# Reading side-chain changes in a minibinder for a PqqD family protein

The binder covered a surface of β-strands, edged by a helix and loops, on a PqqD family protein from Actinomycetes. Hydrophobic side chains lay there beside positively charged ones, and the 94-residue minibinder met them with its second and third helices and the connecting loop. All structures were computer models, and all outcomes were predicted from them rather than measured.

Target sequence: MSESDVRPSQVRYSKAPDLRLRPVEAAGCLMVFTPERPKVHWLNLAGWYLFELSDGSSGERIAAEYAEAVAGQVPRETALDQARDCLADLVARGILTTA

Starting binder: SFEELYKRLKKLIKEMAEESEQYKEFFEEDLEFLDKLKKHKGNEEAQKDFFNIVGEIGKIFLKQLEKQGKEETEEYKKLKKKLKEYKKVLDLIN

Each variant was made from, and compared with, the current lead, initially the starting binder.

## 1. D30T and K36Q

The variant combining D30T and K36Q in helix 2 ranked lower. Binder Asp30 had formed a salt bridge with target Arg22, whereas Lys36 had no steady partner. The variant could not be placed reliably. Losing the bridge was a plausible cause, but the changes were not tested separately.

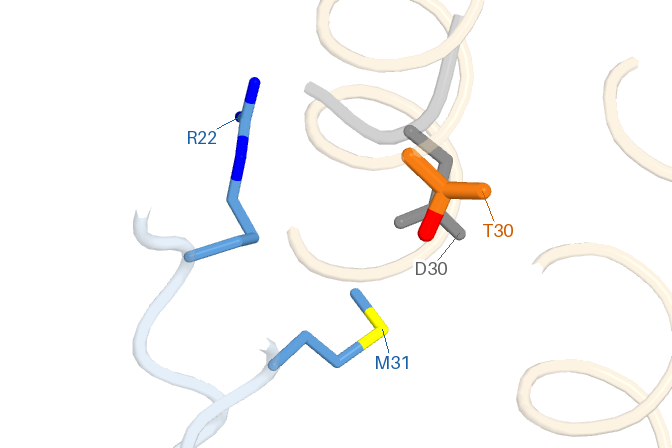
D30T near target Arg22 and Met31, with the old side chain gray, the new one orange and target residues blue. These views use one predicted model apiece and draw its polar contacts as dashes; the text follows the consensus of the predictions, so the two can differ.

## 2. F26E

With F26E, the binder was predicted to bind more weakly. Its Phe26, in helix 2, had rested against target Arg22, Val24 and Met31, with a backbone hydrogen bond to Arg22. No dependable pose emerged; charged glutamate probably suited this largely nonpolar patch poorly.

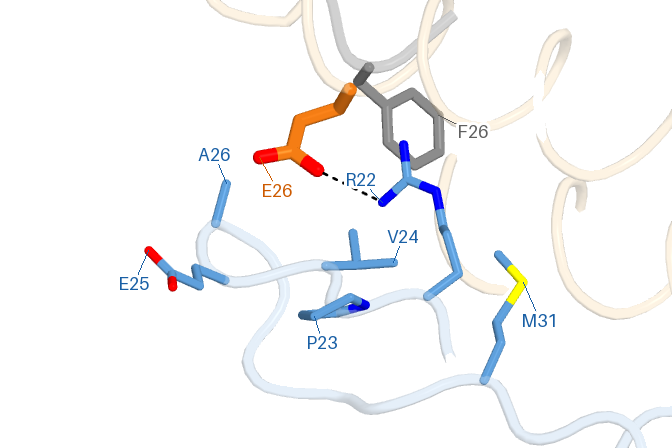
F26E beside target Arg22, Val24, Ala26 and Met31.

## 3. N43M and F50I

The calculation disfavored N43M paired with F50I. Binder Asn43, in the loop, had touched target Pro38, and Phe50 in helix 3 had leaned on target Met31. Isoleucine may have lacked the ring's reach, but the uncertain model could not implicate either change.

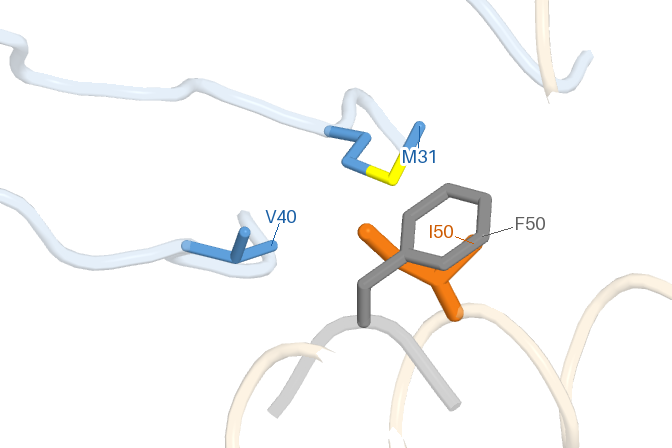
F50I with target Met31 and Val40.

## 4. D49F

D49F was predicted to destabilize the complex. In helix 3, binder Asp49 had made a salt bridge with target Lys39 and contacted target Val40. The new arrangement was unresolved, but phenylalanine cannot pair charges with lysine, a likely reason for the setback.

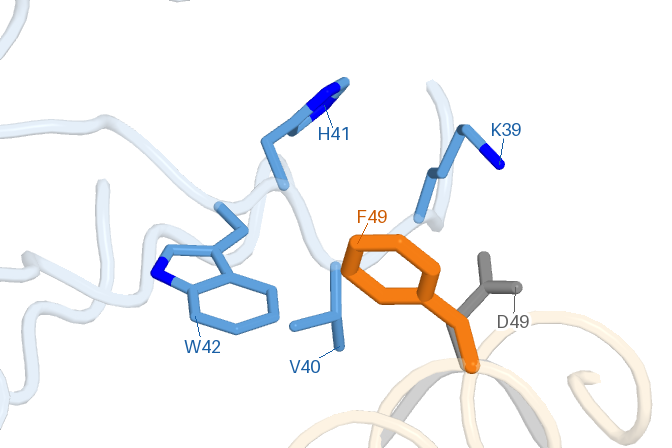
D49F laid onto the earlier design's pose, near target Lys39, Val40, His41 and Trp42.

## 5. K36E and N43T

Together, K36E and N43T ranked far higher, and this variant became the current lead. Binder Glu36, like the lysine, had no steady target contact, and Thr43 touched target Pro38 as asparagine had.

Elsewhere, binder His40 gained a hydrogen bond to target Arg20 and left target Phe33. The binder's own Phe33 reached target Met31, while its Phe26 traded packing against target Arg22 and Met31 for Ala26. Glutamate may have suited the nearby target arginines better than lysine did, but neither change could be credited alone.

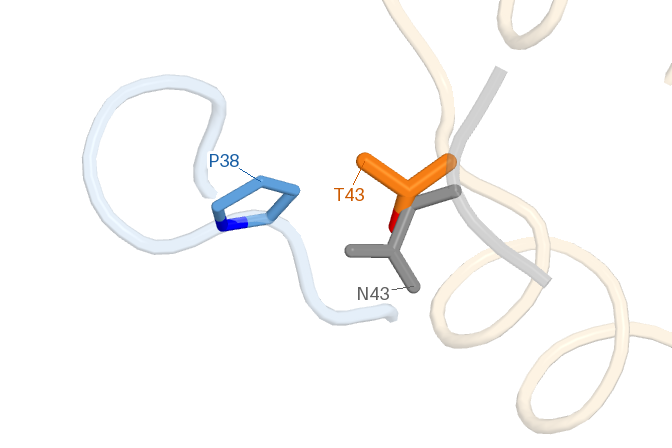
N43T next to target Pro38.

## 6. E29W

The E29W variant ranked far lower. Binder Glu29, in helix 2, had lain against target Arg22 and formed a salt bridge with it. Tryptophan gave no trustworthy pose, perhaps because it added bulk while removing a complementary charge.

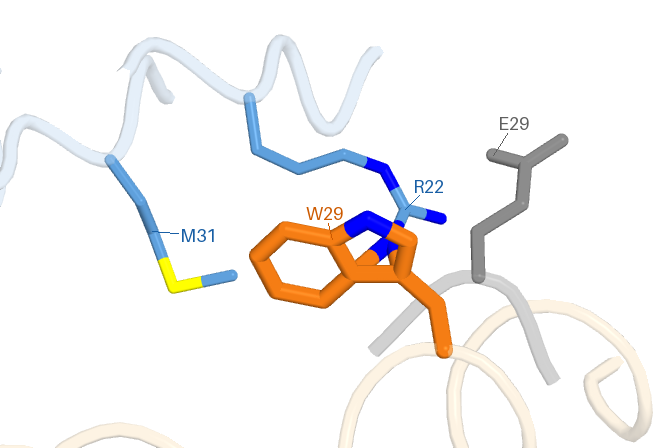
E29W near target Arg22 and Met31.

## 7. D49V

D49V was strongly disfavored by the calculation. In the current lead, binder Asp49 both paired with target Lys39 and hydrogen-bonded to the backbone of target Val40. A valine side chain can do neither, and the variant's placement was uncertain. As with phenylalanine, nonpolar surface seemed a poor substitute for the carboxylate.

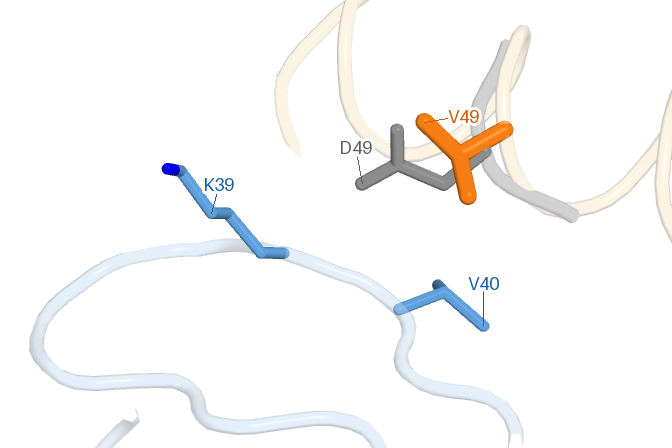
D49V beside target Lys39 and Val40.

## 8. A46Q

Much weaker binding was predicted for A46Q. Binder Ala46, in helix 3, had nestled against target Phe33 and Lys39; glutamine instead hydrogen-bonded to the backbone of target Pro38. Among other shifts, target Arg20 lost binder His40 and gained a salt bridge with binder Glu32. The longer side chain apparently disturbed a close fit, and new polar contacts did not compensate.

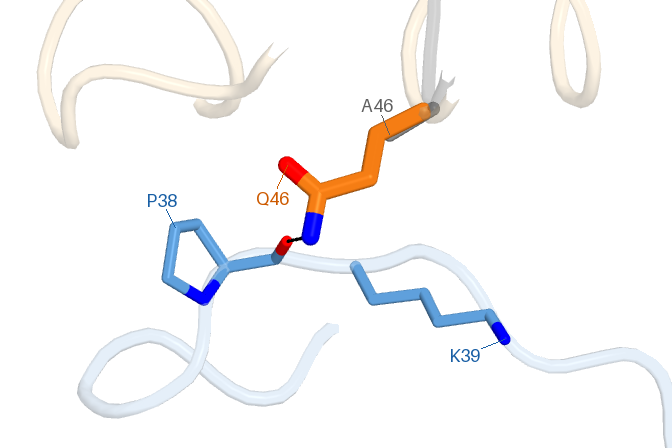
A46Q near target Pro38 and Lys39, with the old binder laid onto the new pose.

## 9. H40Q and E56V

A variant carrying H40Q and E56V ranked much lower. In the binder's loop, His40 had hydrogen-bonded to target Arg20, whereas Gln40 lay against target Phe33. In helix 3, Val56 lost the contact Glu56 had made with target Trp42. Either loss could have mattered.

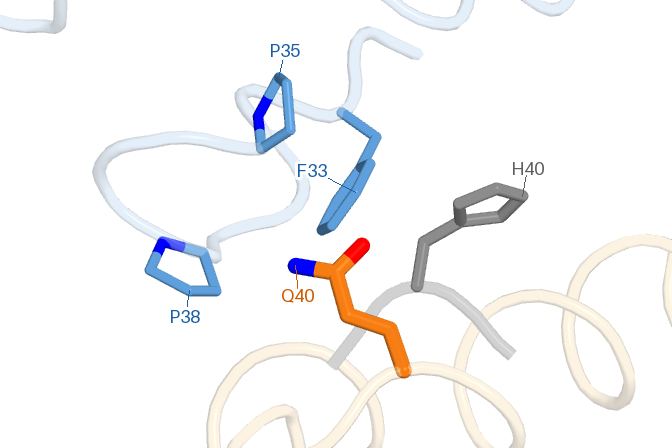
H40Q near target Phe33, Pro35 and Pro38, with the old binder laid onto the new pose.

## 10. L37H and T43V

L37H with T43V was predicted to destabilize the complex greatly. Binder Leu37, in helix 2, had contacted target Phe33 and Val40; histidine kept only Phe33. Binder Val43 lost threonine's contact with target Pro38. A polar ring in a hydrophobic spot, the missing loop hydroxyl, or both may have been responsible.

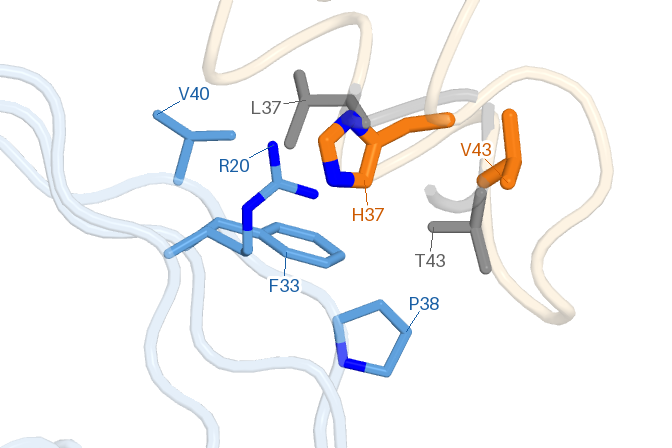
L37H and T43V with target Arg20, Phe33, Pro38 and Val40.

## 11. I57W

The calculation heavily disfavored I57W. Binder Ile57, in helix 3, had fitted among target Val24, Ala27, Cys29 and Trp42. Tryptophan reached target Met31, but both it and binder Ile60 lost touch with Ala27. The large ring probably crowded the site.

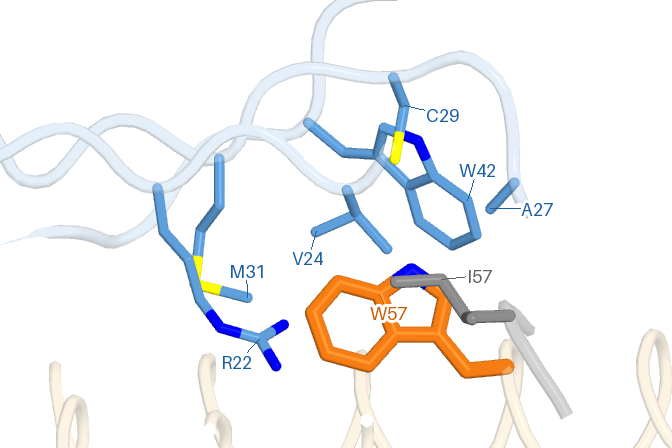
I57W among target Val24, Ala27, Cys29, Met31 and Trp42.

## 12. I57Q

I57Q also ranked far lower. No reliable pose was found once polar glutamine replaced the binder isoleucine in that same hydrophobic cluster. Together with tryptophan, this suggested that the site required both moderate size and nonpolar character.

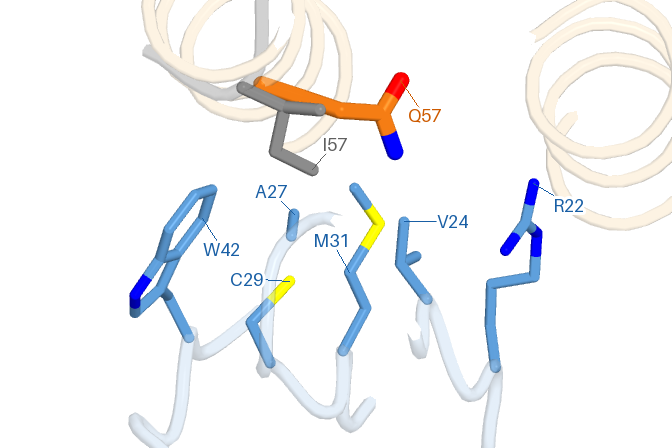
I57Q among target Val24, Ala27, Cys29 and Trp42.

## 13. K41F

The K41F variant was predicted to bind more weakly. Binder Lys41, in the loop, had only grazed target Phe33 and Pro38, while phenylalanine settled against target Phe33 and Pro35. However, binder Glu29 and Phe33 lost packing with target Arg22 and Arg20, respectively. Such shifts along helix 2 may have outweighed the local gain.

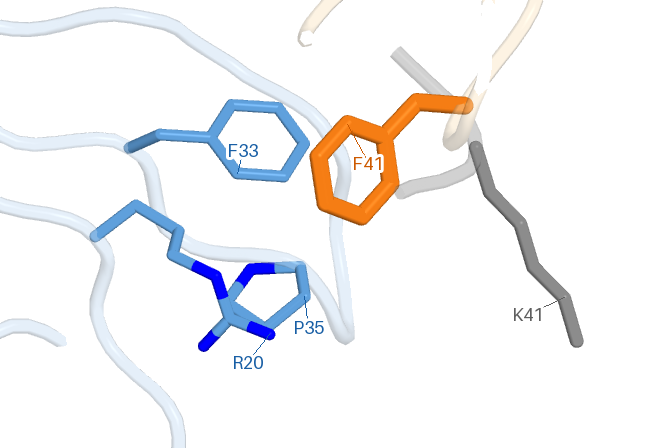
K41F near target Arg20, Phe33 and Pro35.

## 14. G42K and D49V

Combining G42K with D49V gave a much lower rank. Binder Gly42, in the loop, had just brushed target Phe33, while Asp49 had engaged target Lys39 and Val40. The variant's position was unclear. Since D49V alone had been strongly disfavored, little could be learned about G42K.

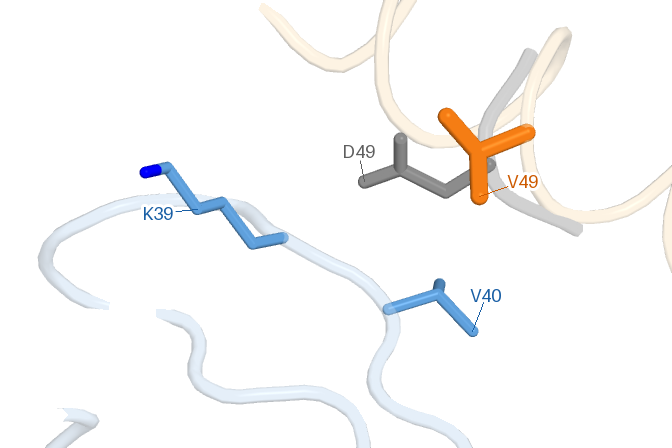
D49V with target Lys39 and Val40.

## 15. L37I

L37I was predicted to bind far more tightly and was carried into the current lead. Binder Ile37 touched target Phe33 and Val40 just as leucine had, so the contacts did not explain the gain. Isoleucine branches closer to the backbone and may simply have fitted better.

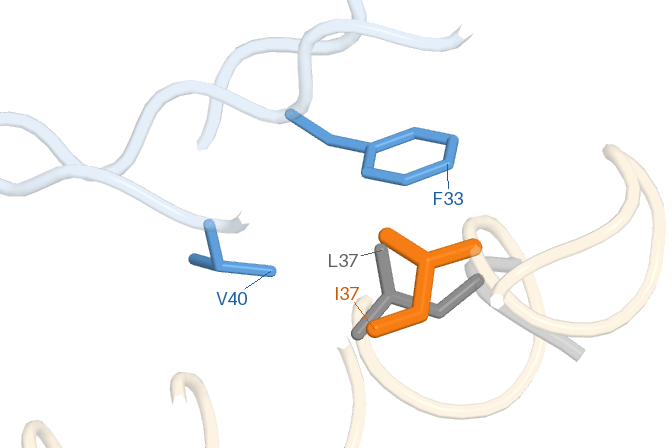
L37I beside target Phe33 and Val40.

## 16. F33V and T43I

The pair F33V and T43I was sharply disfavored by the calculation. Binder Phe33, in helix 2, had spanned target Arg20, Leu21, Arg22, Met31 and Phe33; valine scarcely reached Arg22. Binder Ile43 lost threonine's contact with target Pro38, and binder His40 lost its hydrogen bond to Arg20. Removing the ring looked costly, although its effect was not isolated.

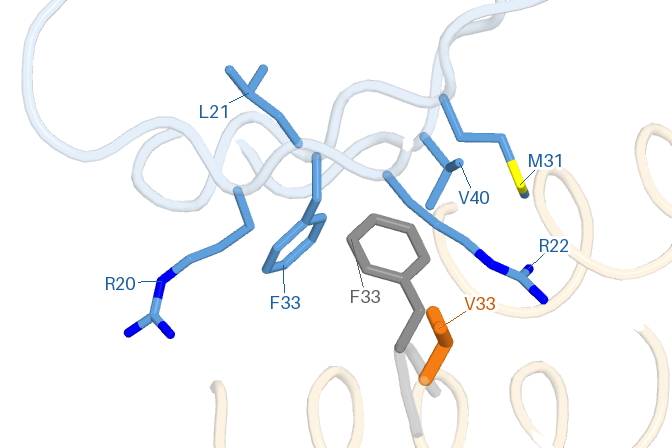
F33V facing target Arg20, Leu21, Arg22, Met31, Phe33 and Val40.

## 17. F33Q

On its own, F33Q was predicted to destabilize the complex severely. The broad packing of binder Phe33 across the target's strands gave way to a model with no convincing pose. Flexible, polar glutamine presumably could not replace a flat hydrophobic ring.

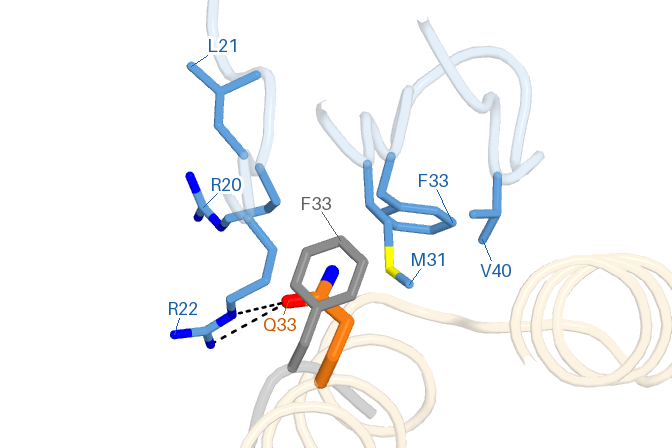
F33Q facing target Arg20, Arg22, Met31 and Phe33.

## 18. H40Y

The H40Y variant ranked higher and became the current lead. Binder Tyr40 kept histidine's hydrogen bond to target Arg20, while its packing moved from that arginine to target Phe33 and Pro35. Binder Thr43 shifted from target Pro38 to Phe33, and binder Phe33 and Glu45 added packing with target Val40 and Lys39, respectively. Tyrosine probably helped by combining a polar tip with a larger ring.

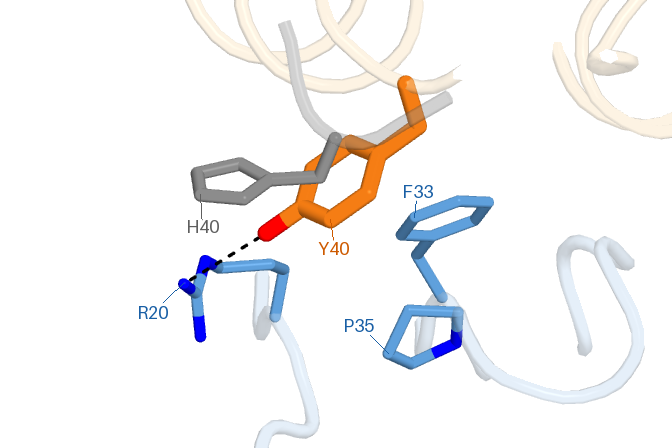
H40Y with target Arg20, Phe33 and Pro35.

## The final design and what this target wanted

The best design overall carried K36E, L37I, H40Y and N43T. It ranked far higher than the start, and its interface was predicted with confidence.

Final binder: SFEELYKRLKKLIKEMAEESEQYKEFFEEDLEFLDEIKKYKGTEEAQKDFFNIVGEIGKIFLKQLEKQGKEETEEYKKLKKKLKEYKKVLDLIN

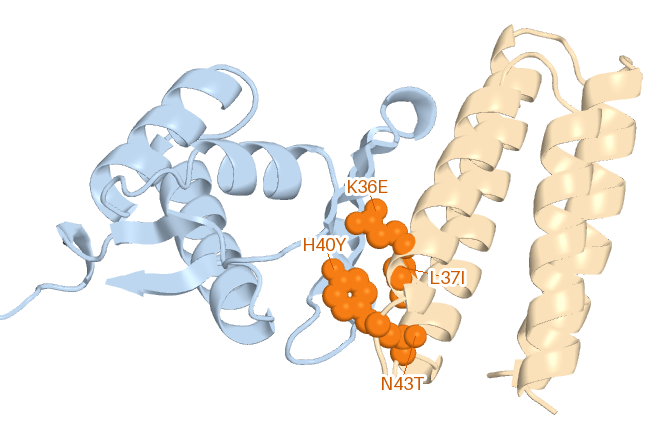
The final complex, with the target pale blue, the binder pale orange and side chains that differ from the start as orange spheres.

The predictions favored a closely fitted hydrophobic center. On the binder, this meant aromatic rings at Phe26 and Phe33, isoleucine at position 37 against target Phe33, and another at 57 against target Val24, Ala27 and Cys29. Binder Ala46 did better kept small, while Phe50, Ile53 and Ile60 extended the packing over target Met31 and Trp42.

Around that center, they favored acidic partners for the target's positive charges: binder Glu29 and Asp30 for Arg22, Glu45 and Asp49 for Lys39, and Glu36, which paired with Arg20 in the final model. The preferred binder loop had an aromatic, hydrogen-bonding Tyr40, along with Thr43, whose own contribution was never isolated.

The predictions disfavored trading salt-bridging acids for nonpolar residues, putting polar groups in the hydrophobic center, and adding bulk at binder positions 46 and 57. A new contact was no guarantee of a higher rank when established ones were lost.